Designing a helical minibinder for a RelE/ParE family toxin

How can a small helical protein cover a surface that mixes oily side chains with charged groups and exposed backbone? Nonpolar patches generally favor burial, while polar groups that lose their water need new partners. This problem is posed by a site on a type II toxin-antitoxin system RelE/ParE family toxin from unclassified Aureispira, whose sequence here may be a single domain.

Target sequence: MAKVTVKYSTRALNDLEEIEEYYNQYPSSKQMGQIFQQVEGLKVQPLRGRPIPELKDDKNIRHVNAGNYRVIYHVIAEYLLMILRVFHVRRQLNPNDDLDFNN

Starting binder: DVEELQAQANDLAEEAKEAAAATDVPEIEELYQQMLSVGLKYIVAWNKIPVGENPELARRVSDGHSELTKRLLDVLDLIEELQQ

A model of the two together, with the target as the first chain:
């Protein structure tokens, strides 16, 4: 049963749009499917990811890898998580600049 | 409109199944790309729905998102199967 509601921040939606636009050039790419599959897994196991190393003191800001991307998410409550960003694994995350916990 | 986007995704998924039966890999790949575009528009529209005051709406939104994801992954599986 889907137990956890997933919401996306505005920046996460923009991230996904940029990724989709990039992979329009590669029509057989599995990358977007892998991202959506990981998000489905989080609905069942919201704590399966690990706390992001950039914010080790906050166990509720976590990530999972989906192919070449990190899905960074915030476990807000037992029933709610927010996808904060979807970054390429090579991109360095700066929490002060890259994370916005409001919508 | 999320209902129309869901219907578009369902129609594209059915077309992908027909293309798979015909082993038309380029057609399936094109339909997959169209489904990705519809899927992102659906997620954007879905994300705006205020579900916090209505538990039934929250459940429907989450189930709809899961259904769209399943259809997308099913088409991806068809592509992988035909490329083997």
């Amino acid at each position: 049963m889907a137990k956890v509601t997933v919401k996306y921040s505005t920046r996460a939606l923009n991230d996904l749009e940029e990724i989709e636009e990039y992979y329009n050039q590669y029509p057989s790419s599995k990358q977007m499917g892998q991202i959506f599959q990981q998000v489905e897994g989080l609905k069942v196991q919201p704590l399966r990811g690990r706390p992001i190393p950039e914010l080790k003191d906050d166990k509720n800001i976590r990530h999972v890898n989906a192919g070449n991307y990190r899905v960074i998410y915030h476990v807000i409550a037992e029933y709610l998580l927010m996808i904060l960003r979807v970054f390429h694994v090579r991109r360095q995350l700066n929490p002060n600049d890259d994370l916005d916990f409001n919508n | 409109d999320v209902e129309e986007l869901q219907a578009q995704a369902n129609d594209l998924a059915e077309e992908a199944k027909e293309a798979a039966a015909a082993t038309d890999v380029p057609e399936i790949e094109e339909l997959y790309q169209q489904m990705l575009s519809v899927g992102l528009k659906y997620i954007v529209a879905w994300n705006k729905i205020p579900v916090g005051e209505n538990p039934e709406l929250a459940r429907r939104v989450s189930d709809g998102h899961s259904e769209l994801t399943k259809r997308l992954l099913d088409v991806l599986d068809l592509i992988e199967e035909l490329q083997q």

Every structure and binding outcome here comes from computer modeling of the two proteins together, with nothing measured.

At the start, the binder's second helix lies against target Y8, L13, L16, M32 and F36, and the following loop meets the target strand at K7. Its third helix runs along target K30 to K43. All replacements are in the binder, and each variant is compared with the baseline, the best design so far.

Problem: What does V51E, in the loop after the second helix, do?

Solution: The variant ranks worse. Binder V51 rests against target K7, whereas glutamate only grazes K7 and target L80. Opposite charges might seem a natural match, but no salt bridge forms, so the replacement probably gives up packing for little return.

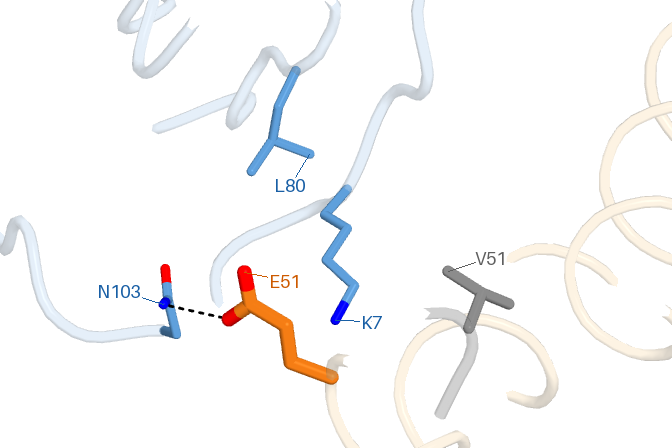
V51E near target K7, L80 and N103, with the old binder overlaid on the new pose, the old side chain gray, the new one orange and target residues blue. Each close-up shows one of several predicted models, with close polar atoms joined by dashes; the description keeps to bonds found in a majority of the models.

Problem: How does L73V, in the third helix, compare?

Solution: It ranks about the same, and the baseline stays. Leucine touches target G33 and Q37, while the shorter valine reaches only Q37. The contact with G33 appears dispensable.

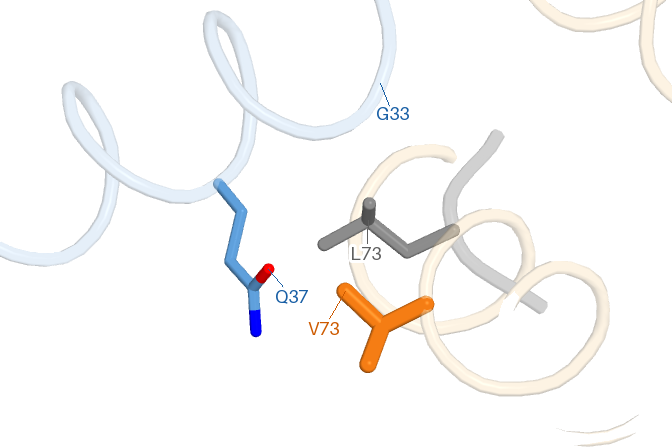
L73V beside target G33 and Q37.

Problem: What follows from E29F/N47L/S62A, spread over the second and third helices?

Solution: This variant is far less likely to bind, by the model. Binder F29 lies against target S28 without glutamate's hydrogen bond. Binder L47 still touches target L13 but loses asparagine's hydrogen bonds to target K7 and the Y8 backbone, and binder A62 lets go of target K43. Lost polar pairing is a plausible cause, though no single replacement can be blamed.

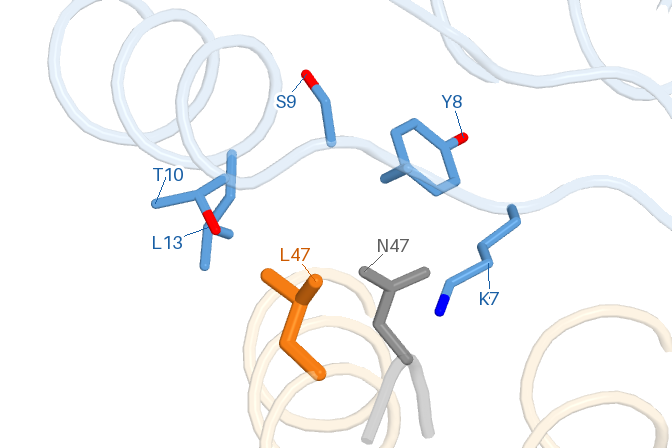
N47L among target K7, Y8, T10 and L13.

Problem: How does the model treat E30S/L40R/H65K, again in both helices?

Solution: It is strongly disfavored, and no reliable complex emerges. In the baseline, binder E30 has no lasting target contact, L40 sits against target L16, E20 and M32, and H65 hydrogen-bonds to target E40 and K43. Arginine at the largely oily position 40 may be costly, as may lysine near target K43, but these remain guesses.

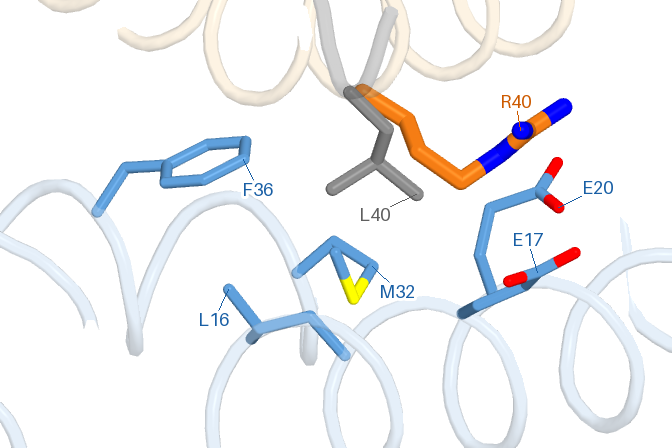
L40R with target L16, E17, E20, M32 and F36.

Problem: What is the effect of Q33H, in the second helix?

Solution: The ranking is essentially unchanged, so Q33 stays. Histidine preserves glutamine's packing and backbone hydrogen bond at target P27, and also bonds to the target Y26 backbone. Either polar side chain seems to suit this loop.

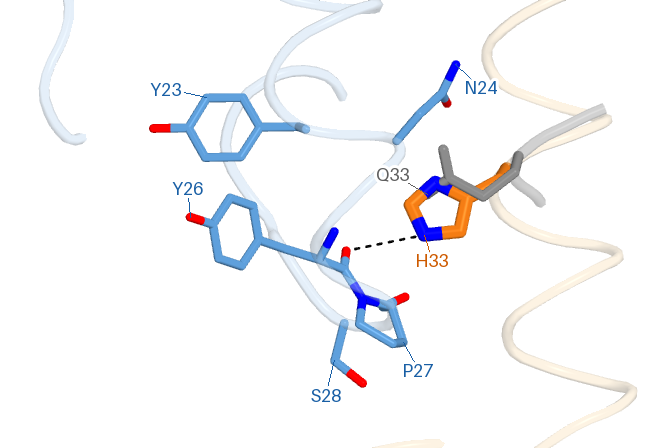
Q33H beside target N24, Y26, P27 and S28.

Problem: Where does N47W, at the end of the second helix, rank?

Solution: It ranks far lower. Tryptophan touches target T10 and L13 and hydrogen-bonds to T10, but gives up asparagine's hydrogen bonds to target K7 and Y8. This lone replacement suggests that a bulky ring is a poor substitute for an amide paired with the strand's backbone.

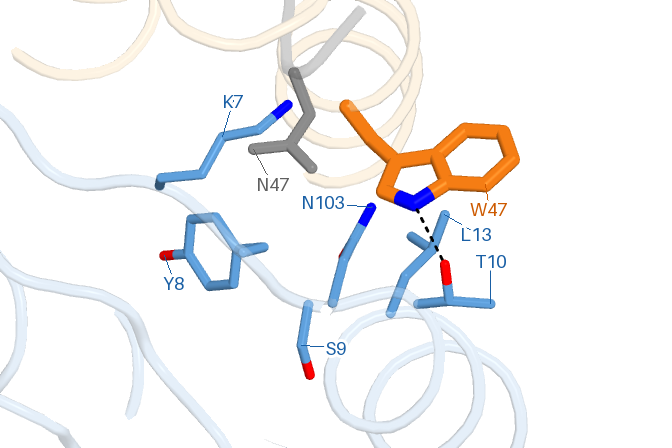
N47W with target K7, Y8, T10 and L13.

Problem: What happens with I43M in the second helix and L72E/L76Y in the third?

Solution: The calculation disfavors the combination. Binder M43 extends isoleucine's contacts with target Y8 and F36 to L13 and L16, and binder Y76 gains a hydrogen bond to the target S28 backbone. However, binder E72 scarcely meets target F36, which leucine covers, and binder N47 loses hold of target Y8. Those losses may outweigh the gains.

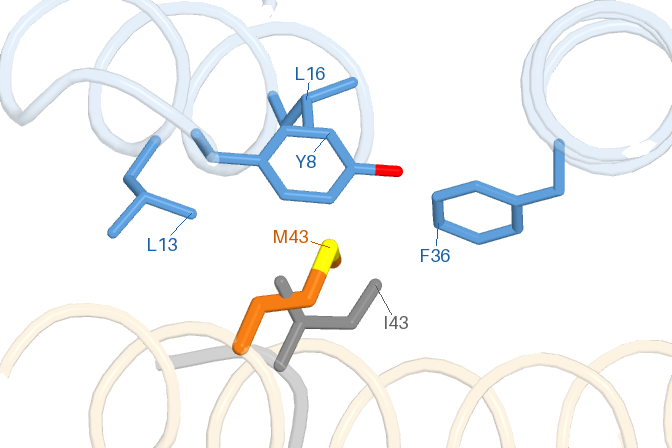
I43M among target Y8, L13, L16 and F36.

Problem: Does Q83F, near the binder's C-terminus, change the ranking?

Solution: It makes no clear difference and is not kept. Glutamine's hydrogen bond to target S28 disappears, and phenylalanine merely brushes that residue. This peripheral bond seems to contribute little.

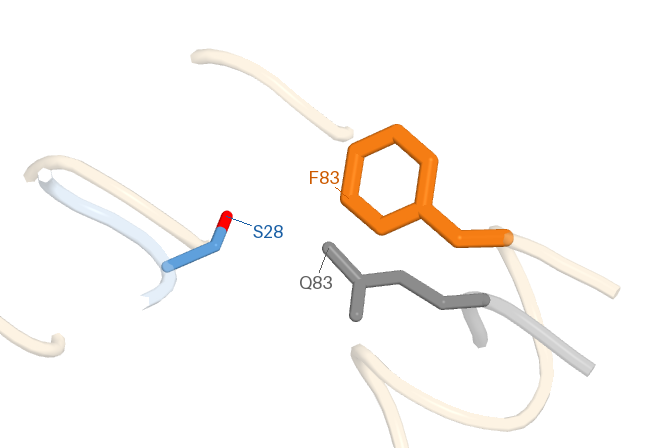
Q83F near target S28.

Problem: How does L40F/S66N/L76I, spanning both helices, fare?

Solution: The model makes it less likely to bind. Binder F40 touches target L16 and E17, losing leucine's contacts with E20 and M32. Binder N66 keeps serine's hydrogen bond to target K43 but not to E40, while binder I76 still meets target K30. The changes at 40 and 66 are the likelier causes, although neither is isolated.

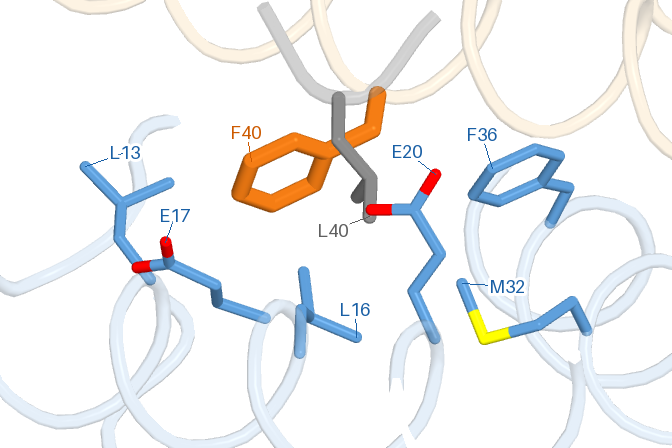
L40F with target L16, E17, E20 and M32.

Problem: What does L73E, in the third helix, do?

Solution: It ranks better and becomes the baseline. Glutamate trades leucine's packing against target G33 and Q37 for a hydrogen bond to Q37. Since valine makes no difference here, the benefit probably comes from giving the target's amide a polar partner.

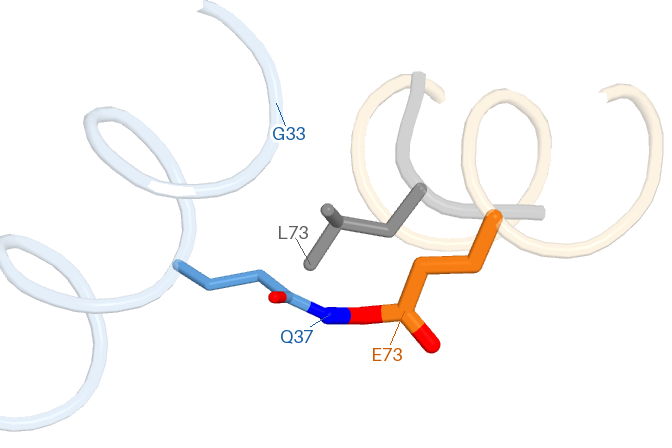
L73E beside target G33 and Q37.

Problem: With E73 in place, how does Y32F/I43A/H65Y, across both helices, compare?

Solution: It ranks much worse, with no trustworthy arrangement of the complex. In the baseline, binder Y32 hydrogen-bonds to the target S29 backbone, I43 rests on target Y8 and F36, and H65 also touches F36. Alanine could leave a cavity between the target's rings, and tyrosine at 65 could crowd F36, but the effects cannot be separated.

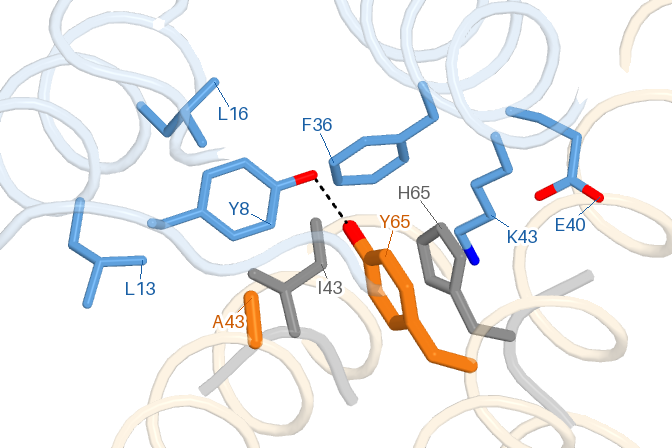
I43A and H65Y with target Y8, F36, E40 and K43.

Problem: What comes of E29Q/L36N in the second helix together with S62D in the third?

Solution: The variant is favored by the calculation, and all three replacements enter the baseline. Binder Q29 retains glutamate's contacts with target P27 and S28, and N36 touches target M32 as leucine does. The conspicuous change is at binder 62, where serine hardly reaches target K43 but aspartate forms salt bridges with K3 and K43, despite the like charge of nearby target E40. This comparison alone cannot assign the credit.

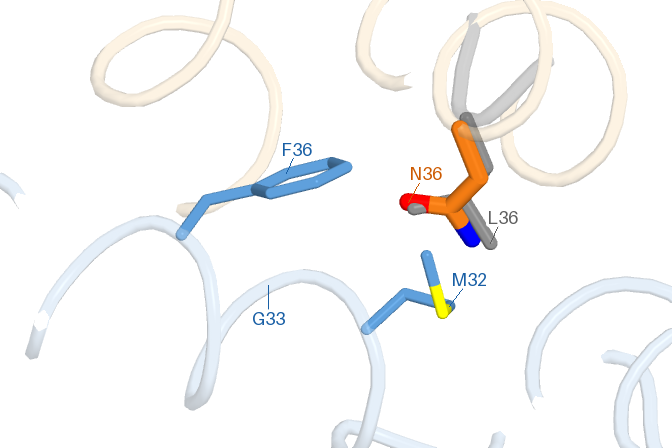
L36N with target M32, G33 and F36.

Problem: What happens when D62S alone restores the original serine?

Solution: The variant ranks lower, so D62 stays. The salt bridges to target K3 and K43 vanish, leaving only a glancing contact with K43. This isolates a benefit from aspartate, whose attraction to the lysines apparently outweighs repulsion from target E40.

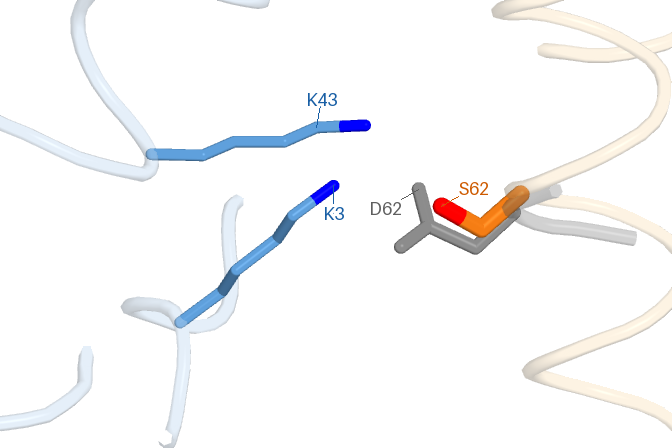
D62S near target K3 and K43.

Problem: How does W46F/N47Q/T69V, at the end of the second helix and within the third, rank?

Solution: It ranks higher and is adopted whole. Binder F46 keeps tryptophan's contacts with target T5 and K7 but loses those with V6 and Y8. Binder Q47 preserves the hydrogen bond to the target Y8 backbone and adds packing against K7 and L13. Binder V69 meets target F36, Q37 and E40, just as threonine does. Longer reach at 47 or a less polar neighbor for F36 may help, but the gain belongs to the set.

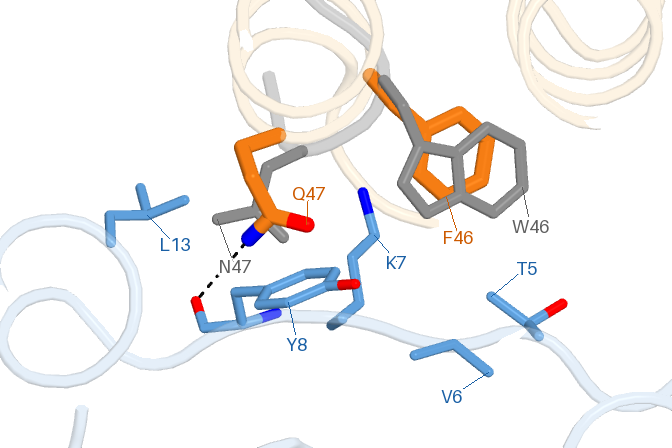
W46F and N47Q with target T5, V6, K7, Y8 and L13.

Problem: What is the result of G39A/Q47N in the second helix with H65L in the third?

Solution: The variant ranks level with the baseline, which stands. Binder A39 settles against target F36, which glycine only skims. Binder N47 keeps the bond to the target Y8 backbone but loses packing with K7 and L13, and binder L65 gives up histidine's hydrogen bond to target E40. Gains and losses may cancel, or each may be small.

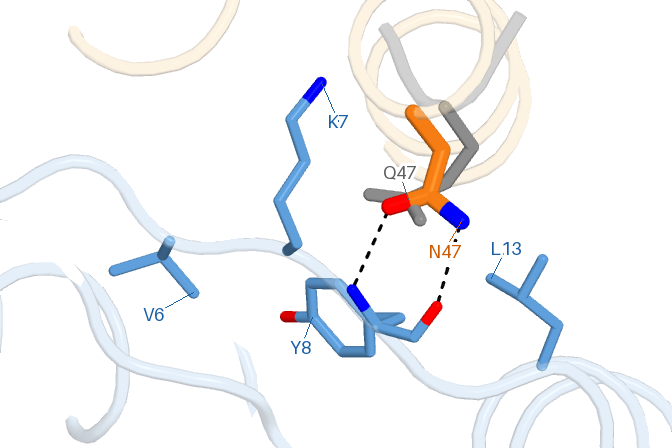
Q47N with target V6, K7, Y8 and L13.

Problem: How does the model judge L40Y/I43V/S66Y, spread over both helices?

Solution: Binding is predicted to be far less likely, and the model finds no dependable placement. The baseline has binder L40 against target L16, E17, E20 and M32, I43 against Y8 and F36, and S66 hydrogen-bonded to E40 and K43. The tyrosines may be too large and valine too short, though there are no reliable new contacts to confirm this.

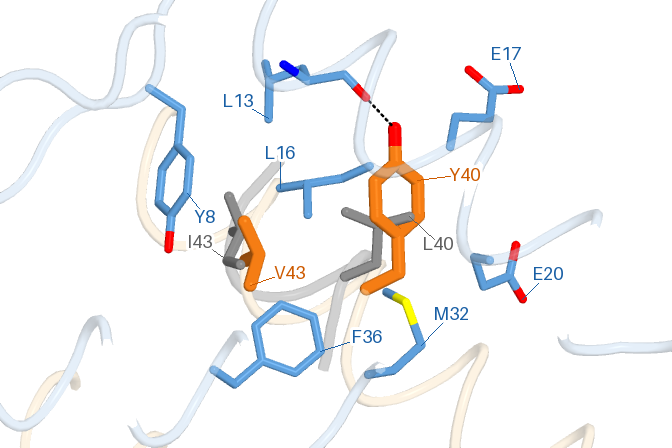
L40Y and I43V among target Y8, L16, E20, M32 and F36.

Problem: What do Y32D/N36D in the second helix and L76K in the third do together?

Solution: The variant ranks worse and is set aside. Binder D32 loses tyrosine's packing against target K30, and D36 keeps target M32 but loses F36. Binder K76 still touches target K30 and adds a hydrogen bond to the S29 backbone. Reduced packing and a charge beside oily M32 may explain the decline, without singling out one replacement.

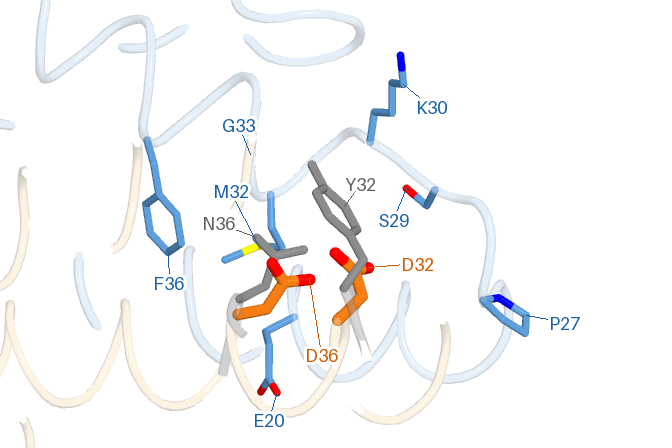
N36D and Y32D with target P27, S29, K30, M32 and F36.

The best design carries E29Q/L36N/W46F/N47Q/S62D/T69V/L73E. It ranks far better than the starting binder, and its interface is predicted with confidence.

Final binder: DVEELQAQANDLAEEAKEAAAATDVPEIQELYQQMNSVGLKYIVAFQKIPVGENPELARRVDDGHSELVKRLEDVLDLIEELQQ

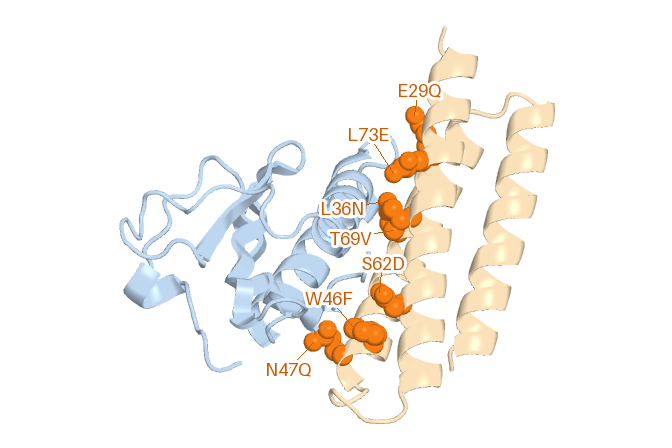
The whole final complex, with the target pale blue, the binder pale orange and side chains that differ from the start as orange spheres.

For this target, the predictions favor a nonpolar center bordered by well-matched polar groups. Binder L40, I43, V69 and L72 cover the patch around target Y8, L16, M32 and F36. Medium-sized aliphatic side chains look safest there: every variant altering 40, 43 or 72 ranks lower, although always with other replacements present. At the target strand, the calculation favors an amide at binder 47 that bonds to the Y8 backbone, flanked by an aromatic residue at 46 and valine at 51.

The clearest individual gains are aspartate at binder 62, facing target K3 and K43, and glutamate at 73, facing Q37. The favored design also keeps a small serine at 66 for target E40 and K43, glutamate at 80 for K30, and a polar residue at 33 for the loop around P27. The predictions argue against tryptophan at binder 47 and glutamate at 51 and, less directly, against charges or bulky rings in the nonpolar center.